Substitutions in a nanobody modelled against integration host factor subunit alpha

The starting design was a nanobody of 125 residues that sat against a helical face of its target, integration host factor subunit alpha, with its CDR3 loop running alongside a neighbouring strand. All structures were computed, as was every verdict on whether a change strengthened, weakened or preserved binding; nothing was measured.

The target sequence was: MSEKTLTRMDLSEAVFREVGLSRNESAQLVETVLQHMSDALVRGETVKISSFGTFSVRDKTSRMGRNPKTGEEVPISPRRVLSFRPSHLMKDRVAERNAK

The starting nanobody sequence was: QVQLVESGGGVVQPGRSLRLSCAASGSVSIILMMGWYRQAPGKQRELVASILPRDGGTNYADSVKGRFTISRDNSKNTMYLQMNSLKPEDTAVYYCYAVALRSGSPLDIELSKYWGQGTQVTVSS

Here is the predicted structure of the unmutated complex.
């Protein structure tokens, strides 16, 4: 049997059960939260979820590299790296589950 | 904290129109969703309409679709419900609600749900 993957639909059902919004409202709420998080990260801002973790973005600067075949110097474009740092509480909860 | 104040309720004849307003005030928050629920005597509170300020997405109860229109003035933190072709079945207390985040940097994902005190709408001859 394959492992269950938590999906956006599962989150929407949880909101429906716990918050008392309609099913459509619950699905739209999950979507708009994710969109707000995405927009913040695209702007380079940090997203914090208490007792869960923090999403952040780091910039890597331009550098000059070298083509290994020709030896010619070429620019390496700047890029941004998305990272997730789990909260201490989340790490502890996951570790307890994995201790068989 | 967010405070919600409804206005625009009243007594009207069937087939007439009303426009409800909901003004949001208080602490700085990002409003994710606003809408209207209504409660008739002896019944449970039910969704009427809702709107997502970010992209304008809407929901309507089947019983009001085509007659009611929800809208929002982005500049005023005010939401409106235009209620056309009113029926006696629309008689209820109408409650504005909002779901909001605490604003700030970093963006802190902690949702709060707020309700207004309600405004009475009565549709009768």
């Amino acid at each position: 049997m394959s492992e269950k993957t938590l999906t956006r639909m599962d989150l929407s059902e949880a909101v429906f059960r716990e918050v008392g919004l309609s099913r459509n409202e619950s699905a739209q709420l999950v979507e708009t939260v994710l969109q707000h998080m995405s927009d913040a990260l695209v702007r380079g801002e940090t997203v914090k979820i208490s007792s869960f973790g923090t999403f952040s973005v780091r910039d890597k600067t331009s550098r000059m590299g070298r083509n290994p075949k020709t030896g010619e110097e070429v620019p390496i474009s700047p890029r941004r790296v998305l990272s997730f740092r789990p909260s201490h509480l989340m790490k502890d909860r996951v570790a307890e589950r994995n201790a068989k | 904290q967010v405070q919600l104040v409804e206005s625009g309720g009243g007594v009207v004849q069937p087939g007439r129109s009303l426009r409800l307003s909901c003004a949001a005030s208080g602490s700085v928050s990002i409003i994710l969703m606003m809408g209207w629920y209504r409660q008739a005597p002896g019944k449970q509170r039910e969704l009427v309409a809702s709107i997502l300020p970010r992209d304008g997405g809407t929901n309507y109860a089947d019983s009001v679709k085509g007659r009611f229109t929800i809208s929002r003035d982005n500049s005023k933190n005010t939401m409106y419900l235009q209620m056309n072709s009113l029926k006696p079945e629309d008689t209820a207390v109408y409650y504005c609600y909002a779901v909001a985040l605490r604003s700030g940097s970093p963006l802190d994902i902690e949702l709060s749900k707020y309700w207004g005190q309600g405004t009475q709408v009565t549709v009768s001859s």

Numbering runs sequentially along each chain and follows no antibody scheme. Substitutions always refer to the binder.

The target's Glu25 received hydrogen bonds from binder Tyr37 and Ser50, and from Tyr97 in CDR3. In CDR1, Leu32 and Met33 covered target Leu29, while in CDR2, Arg54 formed a salt bridge with target Asp39. Further along CDR3, Leu107 and Ile109 paired through their backbones with target Thr46 and Lys48, and their side chains lay against the mostly nonpolar surface between helix and strand.

The first step, Tyr97Arg/Val99Ile/Pro106Arg/Leu107Tyr, came out far behind the starting design in the prediction. The variant could not be placed reliably on the target, so its contacts were unknown. Leu107 had nestled against target His36, Ala40 and Val47, where tyrosine may have been too bulky, but any of the substitutions could have contributed.

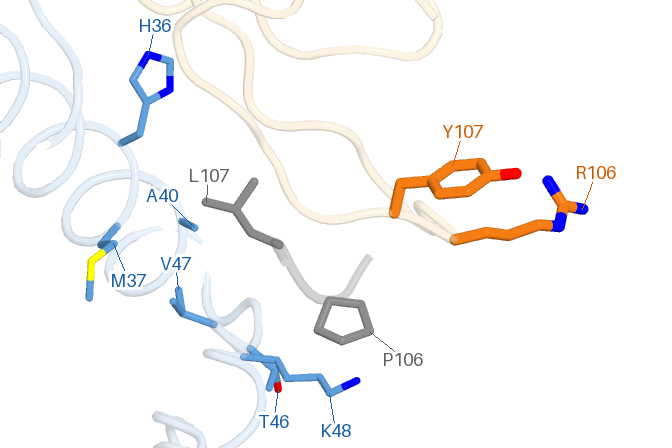
Leu107Tyr and Pro106Arg, overlaid on the earlier pose near target His36, Ala40, Thr46 and Lys48, with old side chains gray, new ones orange and target residues blue. Here and below, any dashes link polar atoms that lie close in one sampled model; the discussion ignores those that don't recur across predictions.

With Met33Ser/Gly57Gln, predicted affinity was much lower, and no dependable pose emerged. Met33 had stretched across target Glu25, Gln28 and Leu29, a surface that serine is probably too short to cover. Gly57 had only grazed target Gln28, but glutamine there could also have interfered.

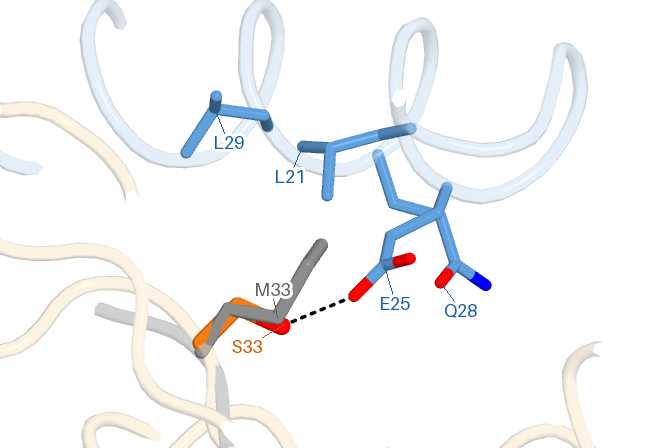
Met33Ser beside target Glu25, Gln28 and Leu29.

Leu52Val/Val99Ile was expected to help, and became the best design so far. The smaller Val52 kept leucine's contacts with target Gln28 and Thr32, while Ile99, one carbon larger than valine, reached target Leu21 as well as Leu29. Elsewhere, binder Ile30 gained contact with target His36 and binder Leu32 with target Thr32, although Tyr37 lost a hydrogen bond to the backbone of target Ser22. A closer nonpolar fit plausibly explained the gain, but the two substitutions were not separated.

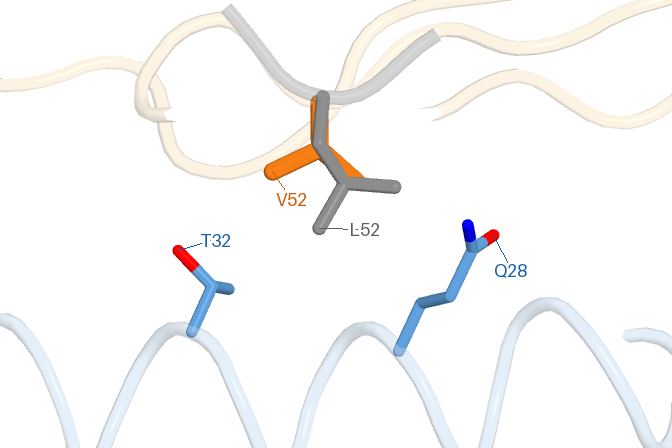
Leu52Val beside target Gln28 and Thr32.

Arg54Ala/Pro106Val was expected to hurt badly and yielded no trustworthy complex. Besides its salt bridge to target Asp39, Arg54 had been hydrogen bonding to Gln35 and leaning on His36, and alanine has neither the charge nor the reach for this. Pro106 had only brushed target Thr46, though its rigid ring may have shaped the loop.

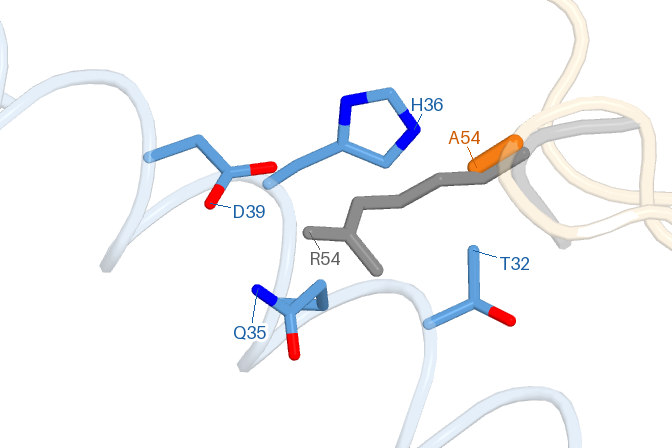
Arg54Ala near target Gln35, His36 and Asp39.

Predicted affinity was lower for Tyr97Leu/Leu107Ile than for the best design so far. Lacking a hydroxyl, Leu97 gave up the hydrogen bond to target Glu25, and it scarcely reached Leu21. Ile107 preserved the backbone pairing and the contact with target Ala40 but lost His36 and Val47, suggesting that a branch nearer the backbone fitted this site less well.

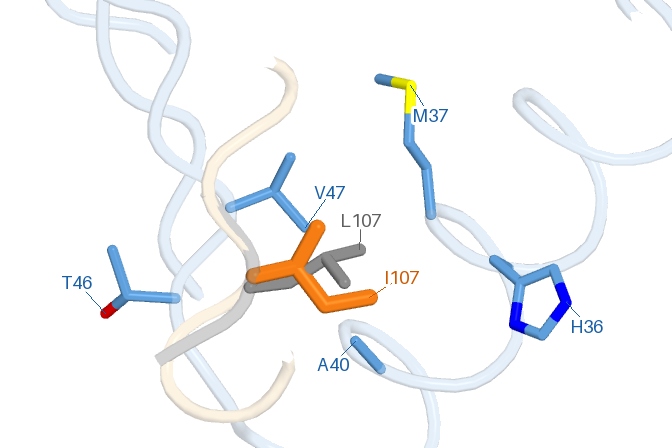
Leu107Ile among target His36, Ala40 and Val47.

The sixth step, Ser50Arg/Gly57His/Ile99Val/Ile109Thr, fell far behind in the prediction, with no settled pose. Ile109 had lain against target Met37, Val47 and Ile49, a hydrophobic patch unlikely to suit the smaller, polar threonine. Arginine at binder position 50 might have complemented target Glu25 in charge, but may have been too large to stand in for serine.

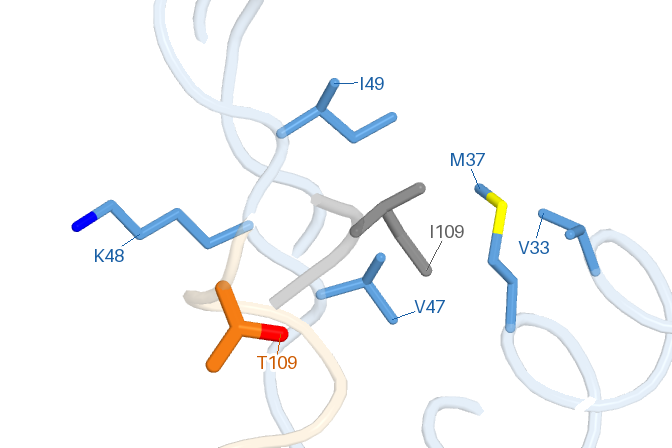
Ile109Thr, overlaid on the earlier pose, near target Met37, Val47 and Ile49.

Asn59Thr/Asp108Asn/Ser112Glu/Lys113Ala came out ahead in the prediction and was carried forward as the best design so far. Asn59 had hydrogen bonded to target Gln28; Thr59 kept that bond, added another to Asn24 and rested against Asn24 and Glu25, as suits a side chain bearing both a hydroxyl and a methyl group. Pro106 also gained contact with target Lys48. The other three positions had little contact before or after, so Thr59 was the likeliest contributor, though it was not tested alone.

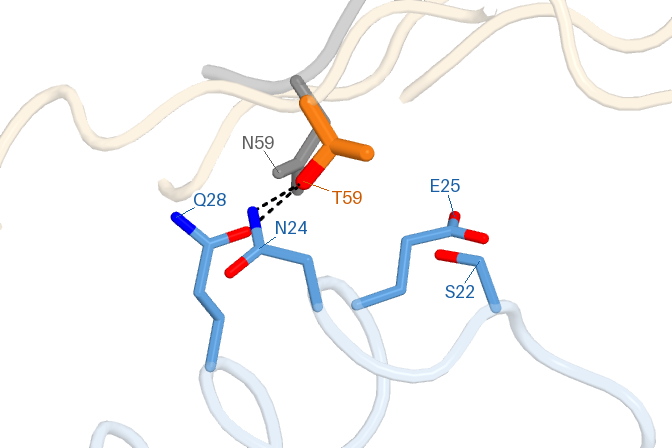
Asn59Thr beside target Asn24, Glu25 and Gln28.

For Leu32Asn/Tyr97Lys/Leu107Glu/Asn108Glu, predicted affinity was far lower, and the binding arrangement was unresolved. Leu32 had covered target Leu29, Thr32 and His36, and Leu107 had covered Ala40 and Val47. Polar or charged replacements would be costly to bury there, whatever Lys97 might have offered target Glu25.

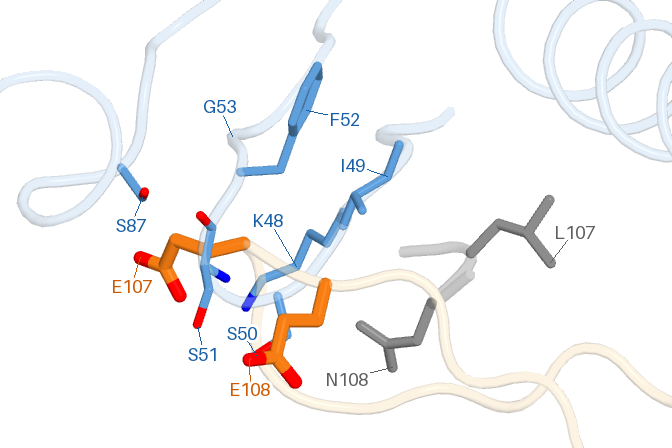
Leu107Glu and Asn108Glu, overlaid on the earlier pose, near target Lys48, Ile49 and Ser50.

Met33Phe/Thr59Asn/Pro106Ile/Ile109Leu was also expected to hurt severely, and gave no reliable pose. It restored the asparagine that had made fewer contacts at position 59, and reshaped the side chains lying against target Leu29, Thr46 and Ile49. Those three remained nonpolar, hinting that shape mattered as well as hydrophobicity.

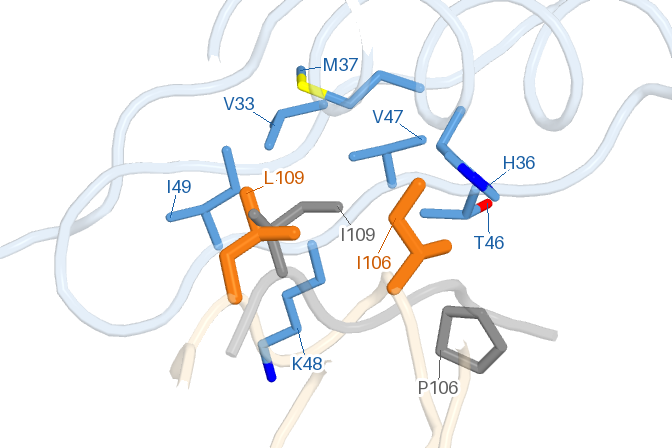
Ile109Leu and Pro106Ile near target Met37, Thr46, Val47 and Ile49.

In the tenth step, Leu107Ile/Leu111Tyr trailed the best design so far by a wide predicted margin and could not be positioned with confidence. Ile107 had already shed contacts in the fifth step. Leu111 had sat against target Leu29 and Val33, where a larger ring with a polar tip may not have fitted.

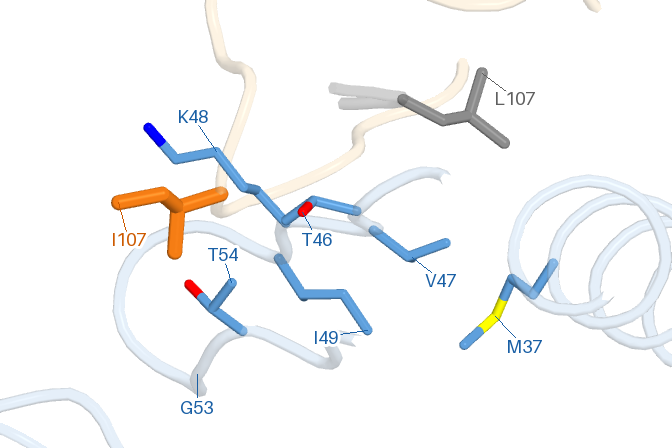
Leu107Ile, overlaid on the earlier pose, near target Thr46, Val47 and Lys48.

Leu32Ile/Arg54Met/Asp55Tyr/Tyr97Ala gave a much lower predicted affinity, again without a credible pose. Methionine could not reproduce the Arg54 salt bridge to target Asp39, nor alanine the Tyr97 hydrogen bond to Glu25. Removing both polar anchors was a plausible cause, although the other substitutions could not be excluded.

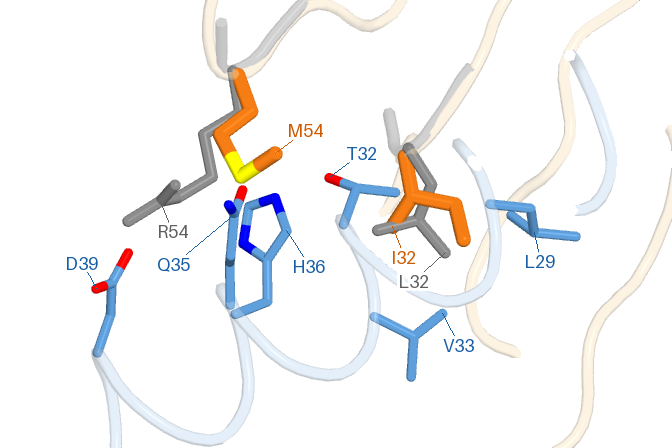
Arg54Met and Leu32Ile, overlaid on the earlier pose, near target Leu29, His36 and Asp39.

Pro106Arg/Ile109Met came out far behind in the prediction. Arg106 formed a new salt bridge with target Glu45 but gave up proline's contacts with Thr46 and Lys48. Met109 retained target Met37, Ile49 and the backbone bond to Lys48, but lost Val47. Binder Leu107 lost target Ala40 and its backbone bond to Thr46, and Leu111 left target Leu29. The added charge pair apparently did not make up for a loosened CDR3.

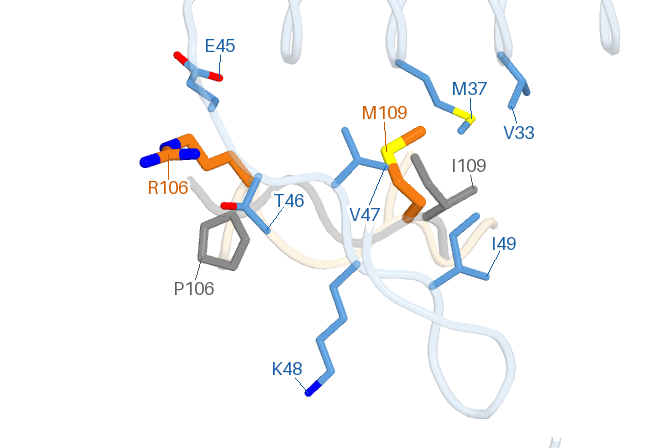
Ile109Met and Pro106Arg near target Met37, Glu45, Val47 and Ile49.

A large loss of affinity was predicted for Pro106Ile/Asn108Gly. Ile106 made no lasting contact, and Gly108 merely skimmed target Ile49 where asparagine had skimmed Lys48. Between them, the unchanged Leu107 lost target Ala40 and its backbone bonds to both Thr46 and Lys48. Removing a proline and adding a glycine both free the backbone, which may have undone the strand pairing.

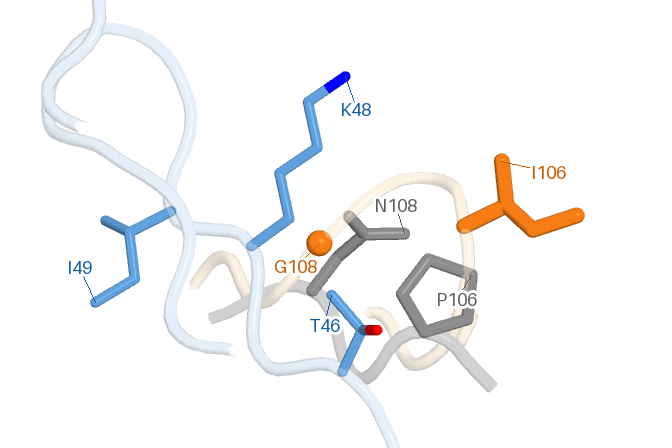
Pro106Ile and Asn108Gly beside target Thr46, Lys48 and Ile49.

Leu107Phe/Ile109Ser was expected to hurt considerably. Phe107 lay against target Val33, His36, Met37 and Val47 but no longer paired with the strand, and Ser109 kept none of isoleucine's contacts. Binder Pro106 also left target Thr46 and Lys48, and Leu111 left Leu29. The ring seemed to have taken over part of the surface vacated by Ile109, with the loop shifting out of register.

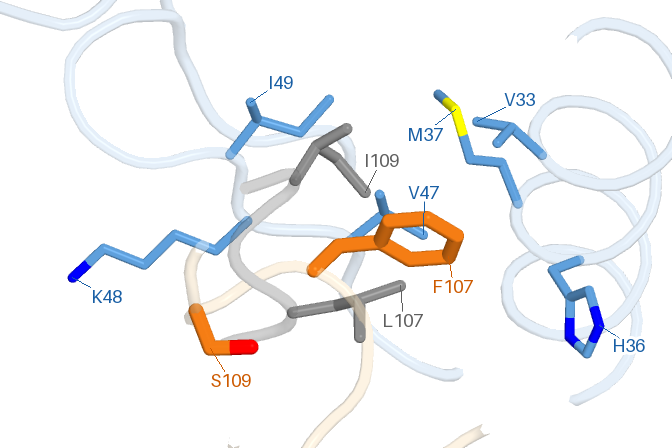
Leu107Phe and Ile109Ser, with the old binder overlaid on the new pose, near target Val33, His36, Met37 and Val47.

The prediction put Asp55Leu/Thr59Tyr/Tyr97Leu/Gly104Val far behind, and its pose remained uncertain. Tyrosine was probably too long to repeat the hydrogen bonds from Thr59 to target Asn24 and Gln28, and Leu97 could not bond to Glu25. Asp55 and Gly104 had made only glancing contacts, which said little about their part.

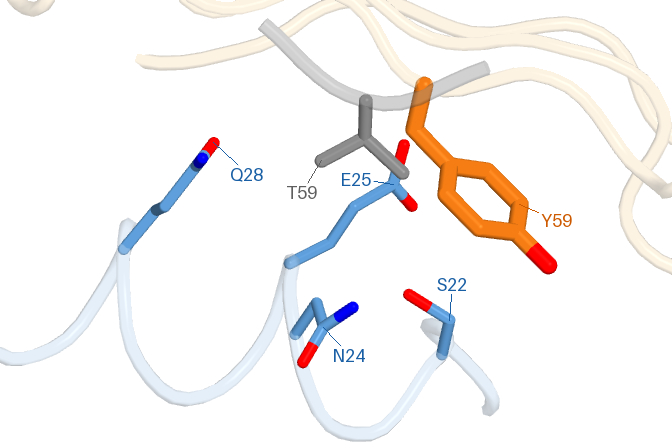
Thr59Tyr near target Asn24, Glu25 and Gln28.

Predicted affinity dropped steeply with Met33Leu/Ser50Glu/Pro106Ala/Asn108Gln, for which no convincing complex was obtained. Binder Ser50 had hydrogen bonded to target Glu25, so glutamate there would have brought two negative charges together. The loss of Met33 and Pro106 may have compounded this.

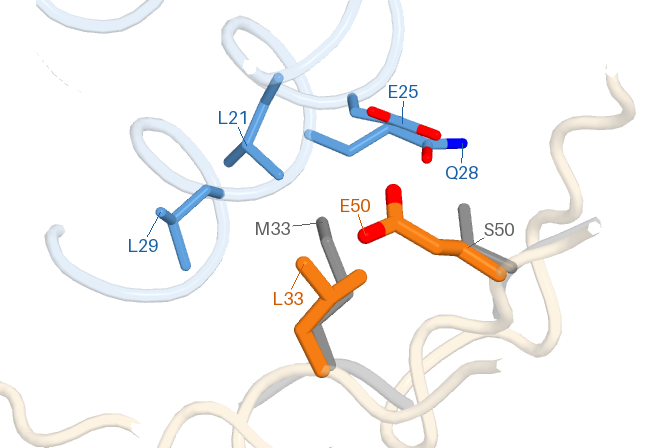
Met33Leu and Ser50Glu near target Glu25, Gln28 and Leu29.

Met33His/Asn108Gln finished far behind the best design so far in the prediction. His33 touched target Glu25 but not Gln28 or Leu29, while Gln108, like asparagine, only grazed Lys48. Binder Arg54, Ile99 and Leu111 also lost contact with target His36, Leu21 and Leu29, respectively. This pointed to position 33, where a flexible, nonpolar methionine may support the surrounding packing.

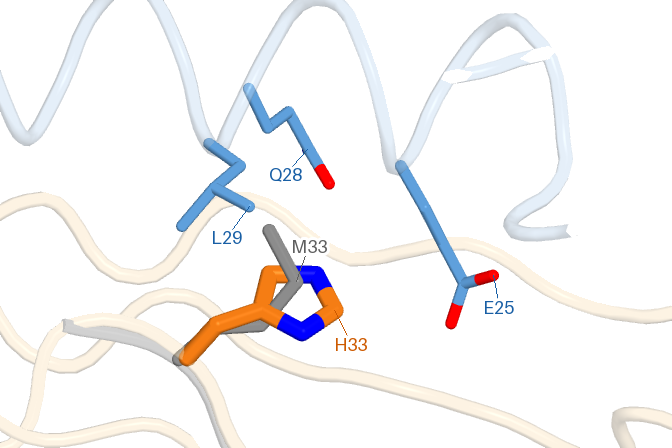
Met33His beside target Glu25, Gln28 and Leu29.

The best design overall came from the seventh step and carried Leu52Val/Asn59Thr/Val99Ile/Asp108Asn/Ser112Glu/Lys113Ala. It was far ahead of the start in the prediction, although its modelled interface was only moderately certain.

Its sequence was: QVQLVESGGGVVQPGRSLRLSCAASGSVSIILMMGWYRQAPGKQRELVASIVPRDGGTTYADSVKGRFTISRDNSKNTMYLQMNSLKPEDTAVYYCYAIALRSGSPLNIELEAYWGQGTQVTVSS

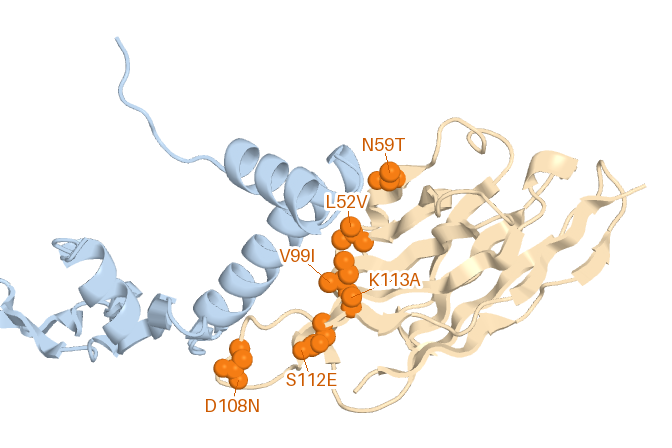
The final complex, with the target pale blue, the binder pale orange and side chains that differ from the start as orange spheres.

Since substitutions were always made together, the preferences of individual positions remained inferences. On the polar part of the helical face, the predictions favored neutral hydroxyl groups from binder Tyr37, Ser50 and Tyr97 around target Glu25, a compact Thr59 bridging target Asn24 and Gln28, and a long, positive Arg54 opposite target Asp39. Around target Leu29 they favored closely fitted nonpolar side chains at binder Leu32, Met33, Ile99 and Leu111, with Val52 nearby. Along the target strand they favored a rigid Pro106 followed by Leu107 and Ile109, pairing with the backbone of target Thr46 and Lys48 while covering Met37, Ala40, Val47 and Ile49. They argued against polar or bulky aromatic replacements at these nonpolar positions, an acidic residue facing target Glu25, and any new contact gained at the expense of the CDR3 strand pairing.